# Binding a pentapeptide repeat protein from Vibrio anguillarum

An exposed β-strand sets a binder two chemical problems. Its backbone amides and carbonyls need new hydrogen-bond partners once water is pushed away, and the side chains around it need a surface that matches their shape and polarity. The target here, a pentapeptide repeat-containing protein from Vibrio anguillarum, offers such a strand beside a patch of aromatic and aliphatic residues.

The target sequence, which may be one domain of the protein: MDFTNSKLFELKFQDSKLVGVDWTKATWPVYHSDFELSFKRCILNDSSFFGLTLNELVLDECKLHDVDFREGNFAGSIMIYSDF

The starting design, a 94-residue minibinder: NSSSKSSISLSMDFTFEDADDGAFFKIVIKILRSDGDDEEEYEKEVESKSAEEFLESLYNVFKEVEVDLDDANVRLQLKLIEIALESIEEELKQ

In silico complex, binder last:
């Protein structure tokens, strides 16, 4: 029937101290449907996602003090068990 | 579109481990490649205490398994890893 391609690019950071990281330095495509980014048990304090649209971001058990989410769109992202 | 259809799934799991004998970077890479009738699954692991060696090894793995380095998602993932490594190294200088 349908043998569609797919798929799927996933990047997970886990158990990592990622303090003060400017994630806006990457070349984010305007639209991408097949990329999932997740952080589990990471310390992301002082990092920046300023102005990014990330609809499939996962933040699980993370430290998120002073993270810059301003001017972004994170609808659809999952942020659980995390400390802001 | 009549040529053989291929697909790729690329899953990477990055960790920065702070062990007693020194901190190191680790990534586990799972690649599932379908090429018409055949499927190939690779799992590779890269570890290094040097971010420069880590990135070089990661690039070599991608070349070995023939991941398309011009793919926008592949380039994005590599850049995200590079940004993380730069930040970790900068912190370690303190």
């Amino acid at each position: 029937m349908d043998f569609t391609n797919s798929k799927l690019f996933e990047l997970k950071f886990q158990d990592s101290k990622l303090v003060g990281v400017d994630w806006t330095k990457a070349t984010w495509p305007v639209y991408h449907s097949d990329f999932e980014l997740s952080f589990k048990r990471c310390i992301l304090n002082d990092s920046s996602f300023f102005g990014l649209t990330l609809n499939e971001l996962v933040l699980d058990e993370c430290k998120l003090h002073d993270v810059d989410f301003r001017e972004g769109n994170f609808a659809g992202s999952i942020m659980i068990y995390s400390d802001f | 579109n009549s040529s053989s259809k291929s697909s790729i799934s690329l899953s990477m799991d990055f960790t920065f481990e702070d062990a007693d004998d020194g901190a190191f970077f680790k990534i586990v890479i799972k690649i599932l490649r379908s090429d018409g009738d055949d499927e190939e699954e690779y799992e590779k692991e890269v570890e290094s205490k040097s971010a420069e060696e880590f990135l070089e090894s990661l690039y070599n793995v991608f070349k070995e398994v023939e991941v398309d380095l011009d793919d926008a998602n592949v380039r994005l993932q590599l850049k995200l890893i590079e940004i993380a490594l730069e930040s970790i190294e900068e912190e370690l200088k303190q």

All structures here are computer predictions, and each outcome is calculated from the modelled interface rather than measured.

At the start, the binder's first strand pairs with the target's backbone from L8 to S16, while its second helix lies across target F9, L11, F13, W23, W28 and F35. Every edit is to the binder. Each mutant is made from and compared with the baseline, the best design so far.

## The paired strand and its neighboring helix

What happens when F14L in the strand is combined with Q77M in the helix? Predicted affinity is about the same. Binder L14 keeps the backbone hydrogen bonds to target K12 and Q14 and still rests against target F13, now reaching L11 too. Binder M77 covers the same target residues as the glutamine did: F9, L11 and F35. Both new side chains are nonpolar, which plausibly suits these surroundings, but the baseline stays as it is.

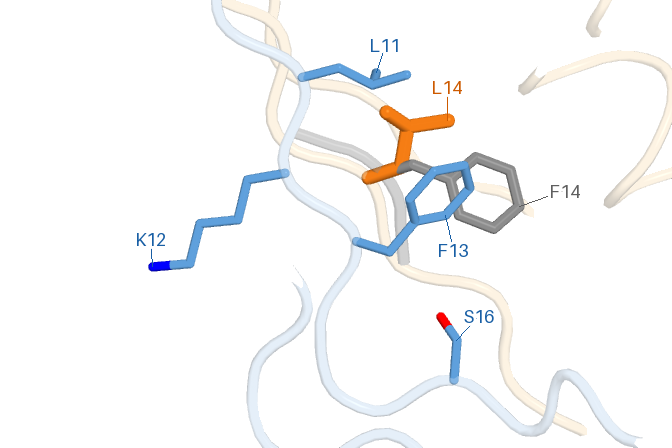
F14L beside target L11, K12, F13 and S16, with the old side chain in gray, the new one in orange and the target's residues in blue. These views use one predicted model apiece and draw its polar contacts as dashes; only those that persist from model to model count as bonds in the text.

How does the strand respond to S11A together with D13P? Predicted binding is weaker. Binder S11 donates or accepts a hydrogen bond with target E10, and binder D13 makes one with target Q14. Alanine and proline make neither and only graze the target. The binder shifts, losing the backbone bonds from its L10 to target L8 and from its M12 to target E10. Proline lacks an amide hydrogen and fits poorly in most strands, so it is a reasonable suspect, though the two edits are not tested apart.

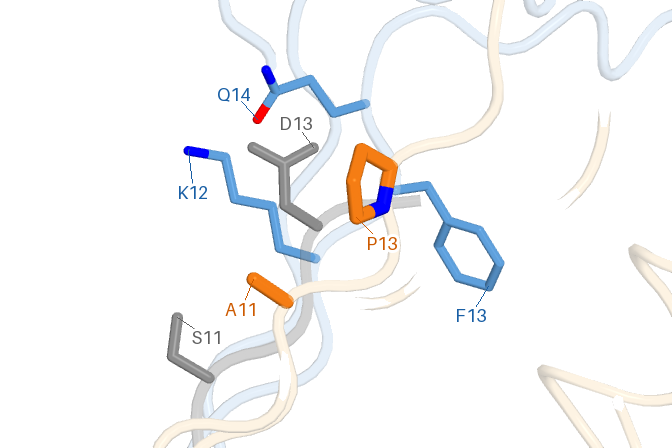
S11A and D13P near target K12, F13 and Q14, with the old binder laid onto the new pose.

What about I8G in the strand with I81W in the helix? This mutant is expected to be a far weaker binder. Binder I8 lightly brushes target K7, L8 and F9, whereas glycine has no lasting contact. Binder W81 adds target F13 to the L11 that isoleucine touches, but the pose moves and binder L10 loses its backbone bonds to target L8 and E10. Glycine may loosen the strand, the bulky indole may push the helix aside, or both.

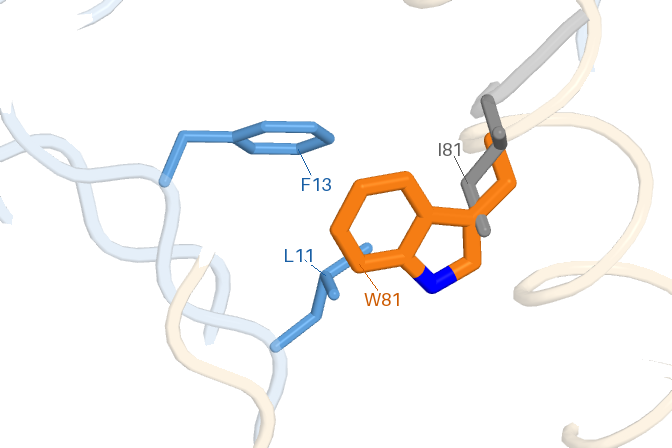
I81W beside target L11 and F13.

What does a single added hydroxyl, F14Y, do to the strand? It is predicted to be deleterious. Binder Y14 retains the backbone bonds to target K12 and Q14, but its ring lies against target L11 instead of F13. The binder shifts, and its L10 parts from target L8 and F9. One inference is that a polar tip is hard to accommodate among these nonpolar side chains.

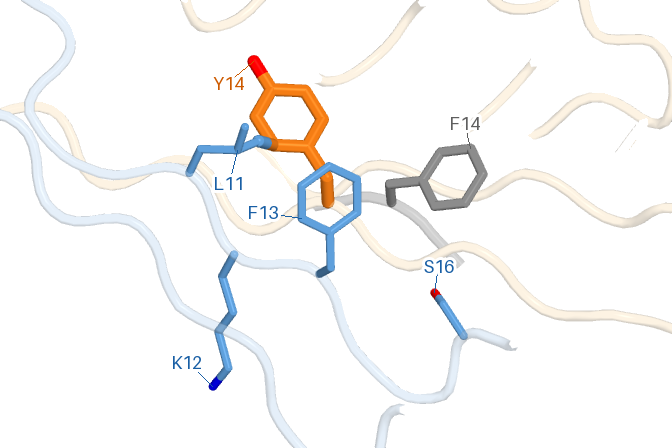
F14Y with target L11, K12, F13 and S16.

How does F14Q fare alongside the helix edit L80I? Predicted affinity is lower. Binder Q14 gives up the contact with target F13 and the usual backbone pairing, bonding instead to the backbone of target K17. The strand slips by two residues, so that binder L10 pairs with target K12. In the helix, I80 keeps target L11, W23, W28 and F35 and gains F13, but loses A26 and L37. A polar residue at 14 and a β-branched one at 80 could each disturb the fit, and their effects cannot be separated.

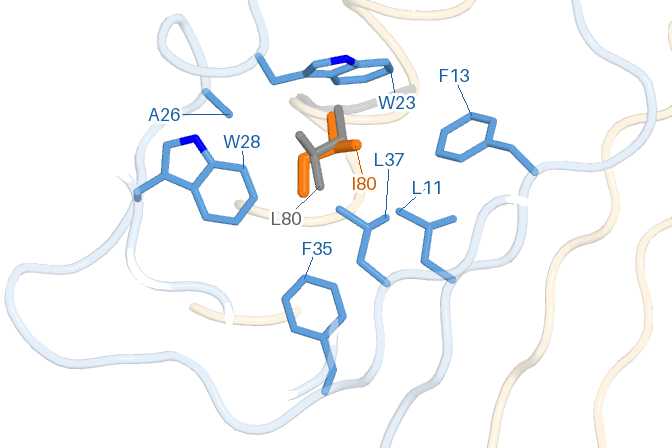
L80I among target L11, F13, W23, A26, W28, F35 and L37.

## The N-terminal loop, the strand's polar face and the middle of the helix

What follows from K5Y, in the loop before the strand? The mutant is expected to be a weaker binder. Neither lysine nor tyrosine holds a steady contact with the target, so the contacts do not explain this result. The edit removes a positive charge, which might matter at a distance.

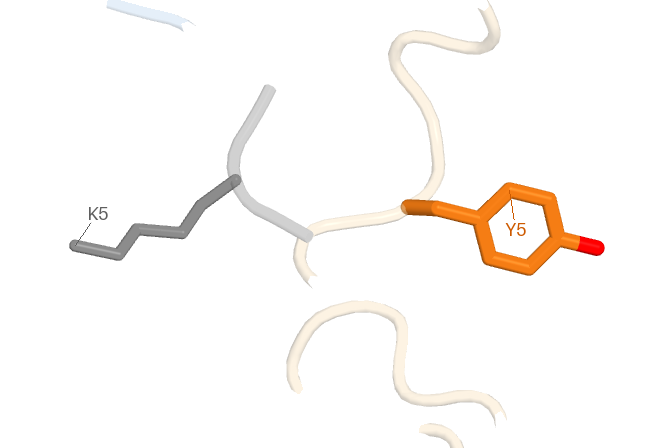
K5Y, with the old binder laid onto the new pose and no target residue close enough to be drawn.

What is the effect of D13N in the strand? It is predicted to be neutral. Asparagine keeps the hydrogen bond to target Q14 and also leans on target K12. Elsewhere, binder I8 gains a backbone bond to target S6 and binder D71 a salt bridge to target K7, without a clear net gain. The negative charge at binder position 13 appears dispensable, and the baseline is unchanged.

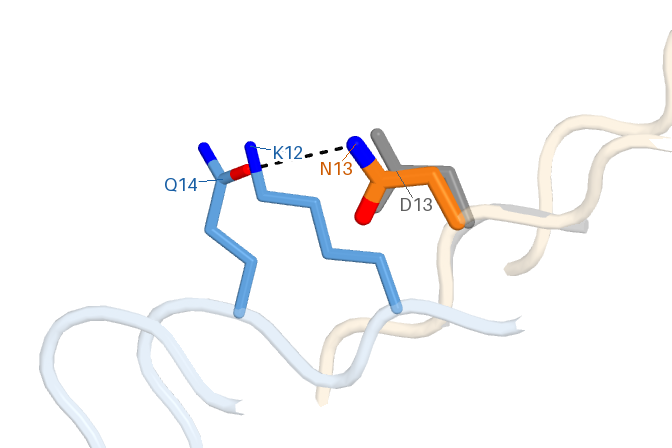
D13N next to target K12 and Q14.

And Q77L, on its own in the helix? Predicted binding is essentially unchanged. Leucine stays against target L11 and F35 but does not reach F9 as glutamine does. Its greater hydrophobicity may be offset by that shorter reach. Binder I8 picks up backbone bonds to target S6 and L8, again with no overall benefit, so the starting design remains the baseline.

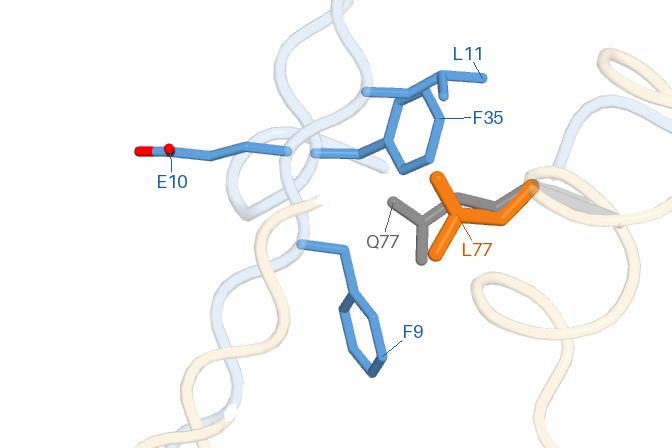
Q77L with target F9, E10, L11 and F35.

## Position 9 of the strand

What does S9K do in the strand? Predicted affinity is higher. Binder S9 only skims target K7 and L8, while the long lysine lies along target L8 and E10 and forms a salt bridge with E10. The pairing also extends toward the N-terminus, with binder S6 and I8 both bonding to the backbone of target S6. At the far end, the salt bridge from binder E91 to target K17 is lost. Lysine probably suits this spot because its methylenes can cover a leucine while its amine meets a carboxylate. S9K is carried forward into the baseline.

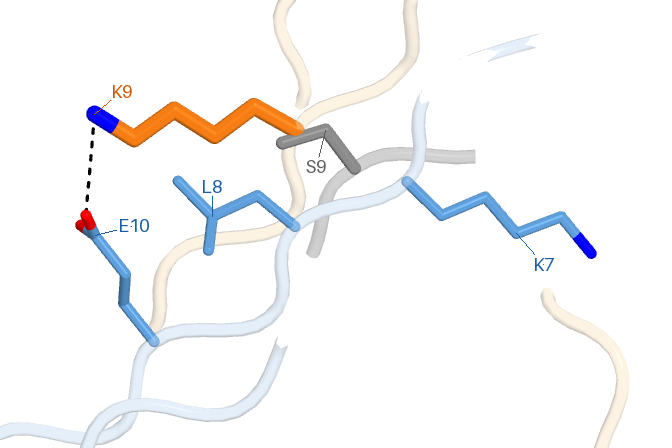
S9K beside target K7, L8 and E10.

What if that charge is reversed with K9E? Predicted binding is weaker. Glutamate still touches target L8, but the salt bridge with target E10 is gone, as are the backbone bonds from binder S6 to target S6 and from binder I8 to target L8. The bridge from binder E91 to target K17 returns without making up the difference. Like charges would now be neighbors, which supports the inference that the positive charge accounts for much of lysine's advantage. K9 stays.

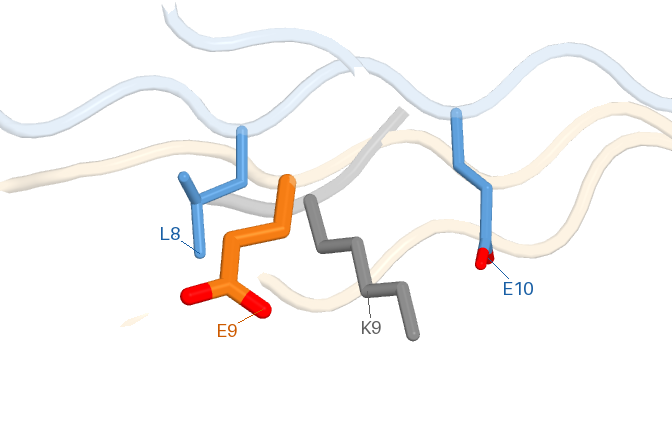
K9E beside target L8 and E10.

## The aromatic patch

How do the helix edits N73M and I83L fare together? The mutant is expected to be a stronger binder. Binder N73 touches target F9 and hydrogen-bonds to the backbone of target S33. Methionine gives up that bond but spreads over target F9, P29, H32 and F35, a ring-rich pocket that a flexible nonpolar chain is likely to fill well. Further along, binder L83 contacts target W23 and K25, where isoleucine contacts K25 and A26.

Elsewhere, binder E91 regains its salt bridge with target K17, while one between binder K5 and target D2 disappears. Better nonpolar packing is a plausible source of the gain, but neither edit can be credited alone. Both join S9K in the baseline.

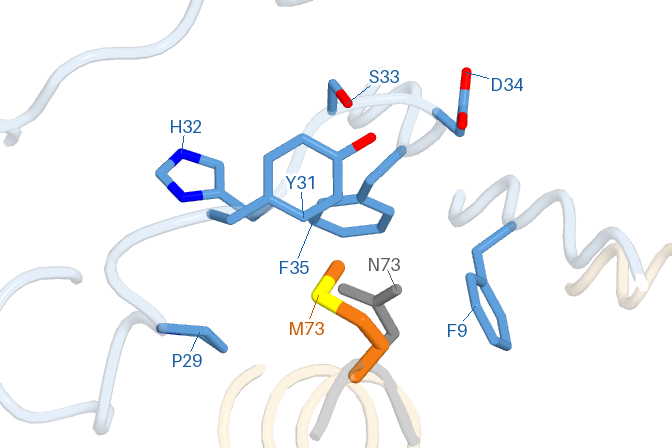
N73M among target F9, P29, Y31, H32, S33 and F35.

What does F14Y do on this baseline? Predicted affinity is far lower. This time tyrosine keeps the same contacts as phenylalanine, with target F13 and the backbone of K12 and Q14. The losses are distant: binder S6 lets go of target N5 and S6, and binder I8 leaves target K7. The local contacts do not account for so large a drop, although it agrees with the earlier hint that position 14 disfavors polar groups.

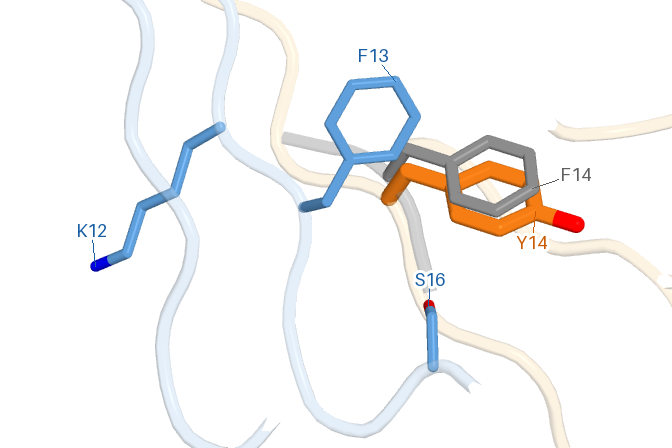
F14Y with target K12, F13 and S16.

## Along the strand and its leading loop

What comes of pairing K5T in the loop with T15F in the strand? The pair is predicted to be deleterious. Binder T5 settles against target T4, which lysine scarcely reaches, and binder F15 rests on target Q14, where threonine only brushes Q14, D15 and S16. These closer contacts do not explain the decline. Placing a phenyl ring on a polar surface may be costly, as may losing the lysine's charge.

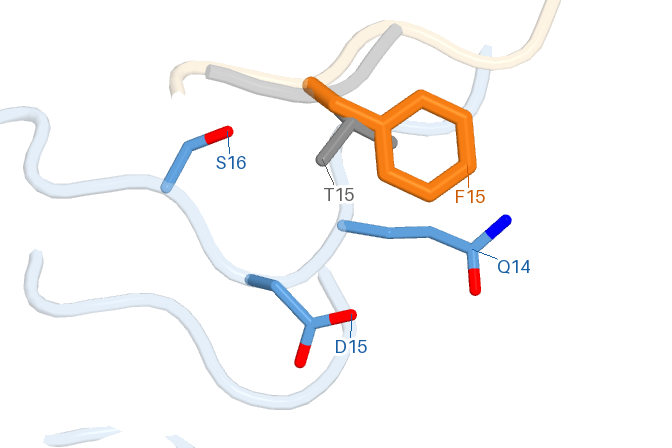
T15F near target Q14, D15 and S16.

How does the strand take M12L? Predicted affinity holds about level. Like methionine, leucine sits against target L11 and keeps the backbone bonds to target E10 and K12. Either nonpolar side chain seems to serve, and the baseline keeps M12.

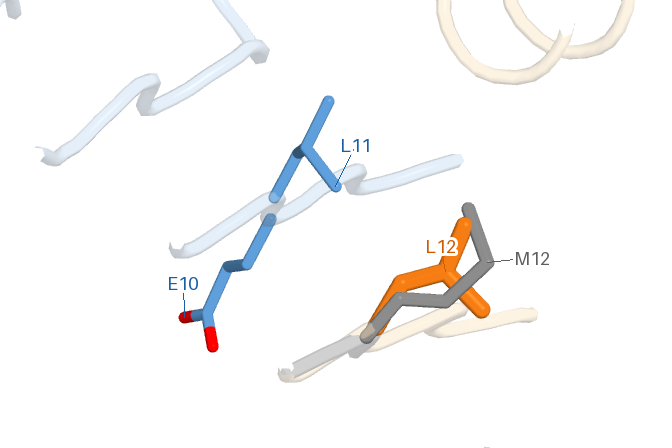
M12L beside target E10 and L11.

What about D13T, one residue along? This edit is predicted to be neutral. Threonine lies against target K12 and Q14, as aspartate does, but makes no hydrogen bond to Q14. That bond may be worth little, or threonine's liking for β-strands may compensate. The baseline keeps D13.

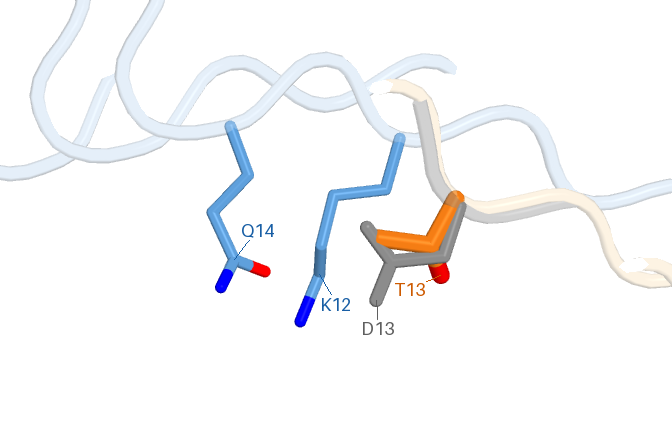
D13T next to target K12 and Q14.

What does K5R do in the loop? The mutant is expected to bind about as well as the baseline, which keeps K5. Lysine just grazes target T4, and arginine makes no consistent contact. Arginine preserves the positive charge that both tyrosine and threonine remove, so charge may matter here, though the evidence is indirect.

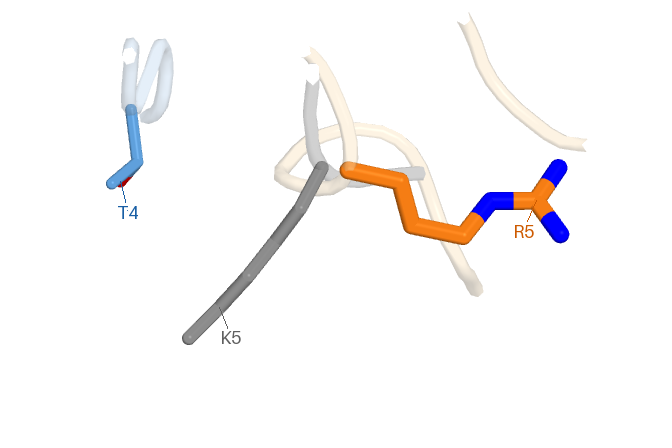
K5R near target T4.

## The whole interface

The best design overall carries S9K, N73M and I83L. Its predicted binding is far stronger than that of the starting design, and its interface is modelled with confidence.

Its sequence: NSSSKSSIKLSMDFTFEDADDGAFFKIVIKILRSDGDDEEEYEKEVESKSAEEFLESLYNVFKEVEVDLDDAMVRLQLKLIELALESIEEELKQ

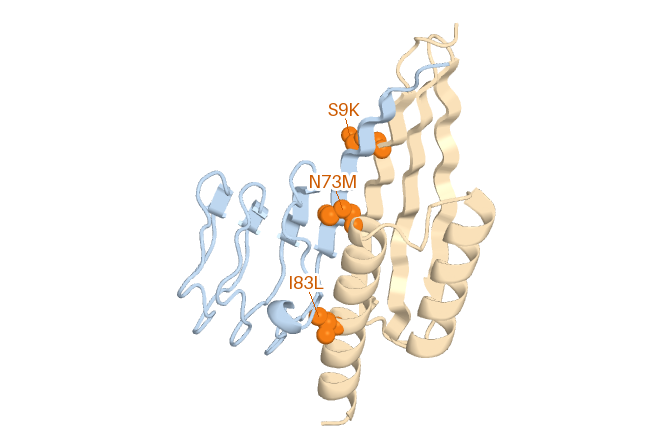
The final complex, with the target in pale blue, the binder in pale orange and the side chains changed by S9K, N73M and I83L as orange spheres.

The predictions favor a binder strand that stays in register, with residues 6, 8, 10, 12, 14 and 16 bonding to the target's backbone from T4 to S16. They favor nonpolar side chains where this strand meets target F9, L11 and F13: leucine is retained at 10, methionine or leucine serves at 12, and phenylalanine, or possibly leucine, at 14. On the opposite face they favor lysine at 9, next to target E10, and accept aspartate, asparagine or threonine at 13. A positive residue at 5 is a tentative preference.

On the helix, they favor methionine at 73 together with leucine at 83, reaching target F35 and W23 respectively. Between them, binder L80 is retained at the center of the nonpolar patch, and position 77 accepts glutamine, leucine or apparently methionine.

The predictions most clearly disfavor tyrosine at 14 and glutamate in place of lysine at 9, and also tyrosine at 5. Glycine at 8, alanine at 11, proline at 13, glutamine at 14, isoleucine at 80 and tryptophan at 81 warrant caution: each appears only in a double mutant, but each of those mutants shifts the pose, disrupts the strand pairing and has lower predicted affinity.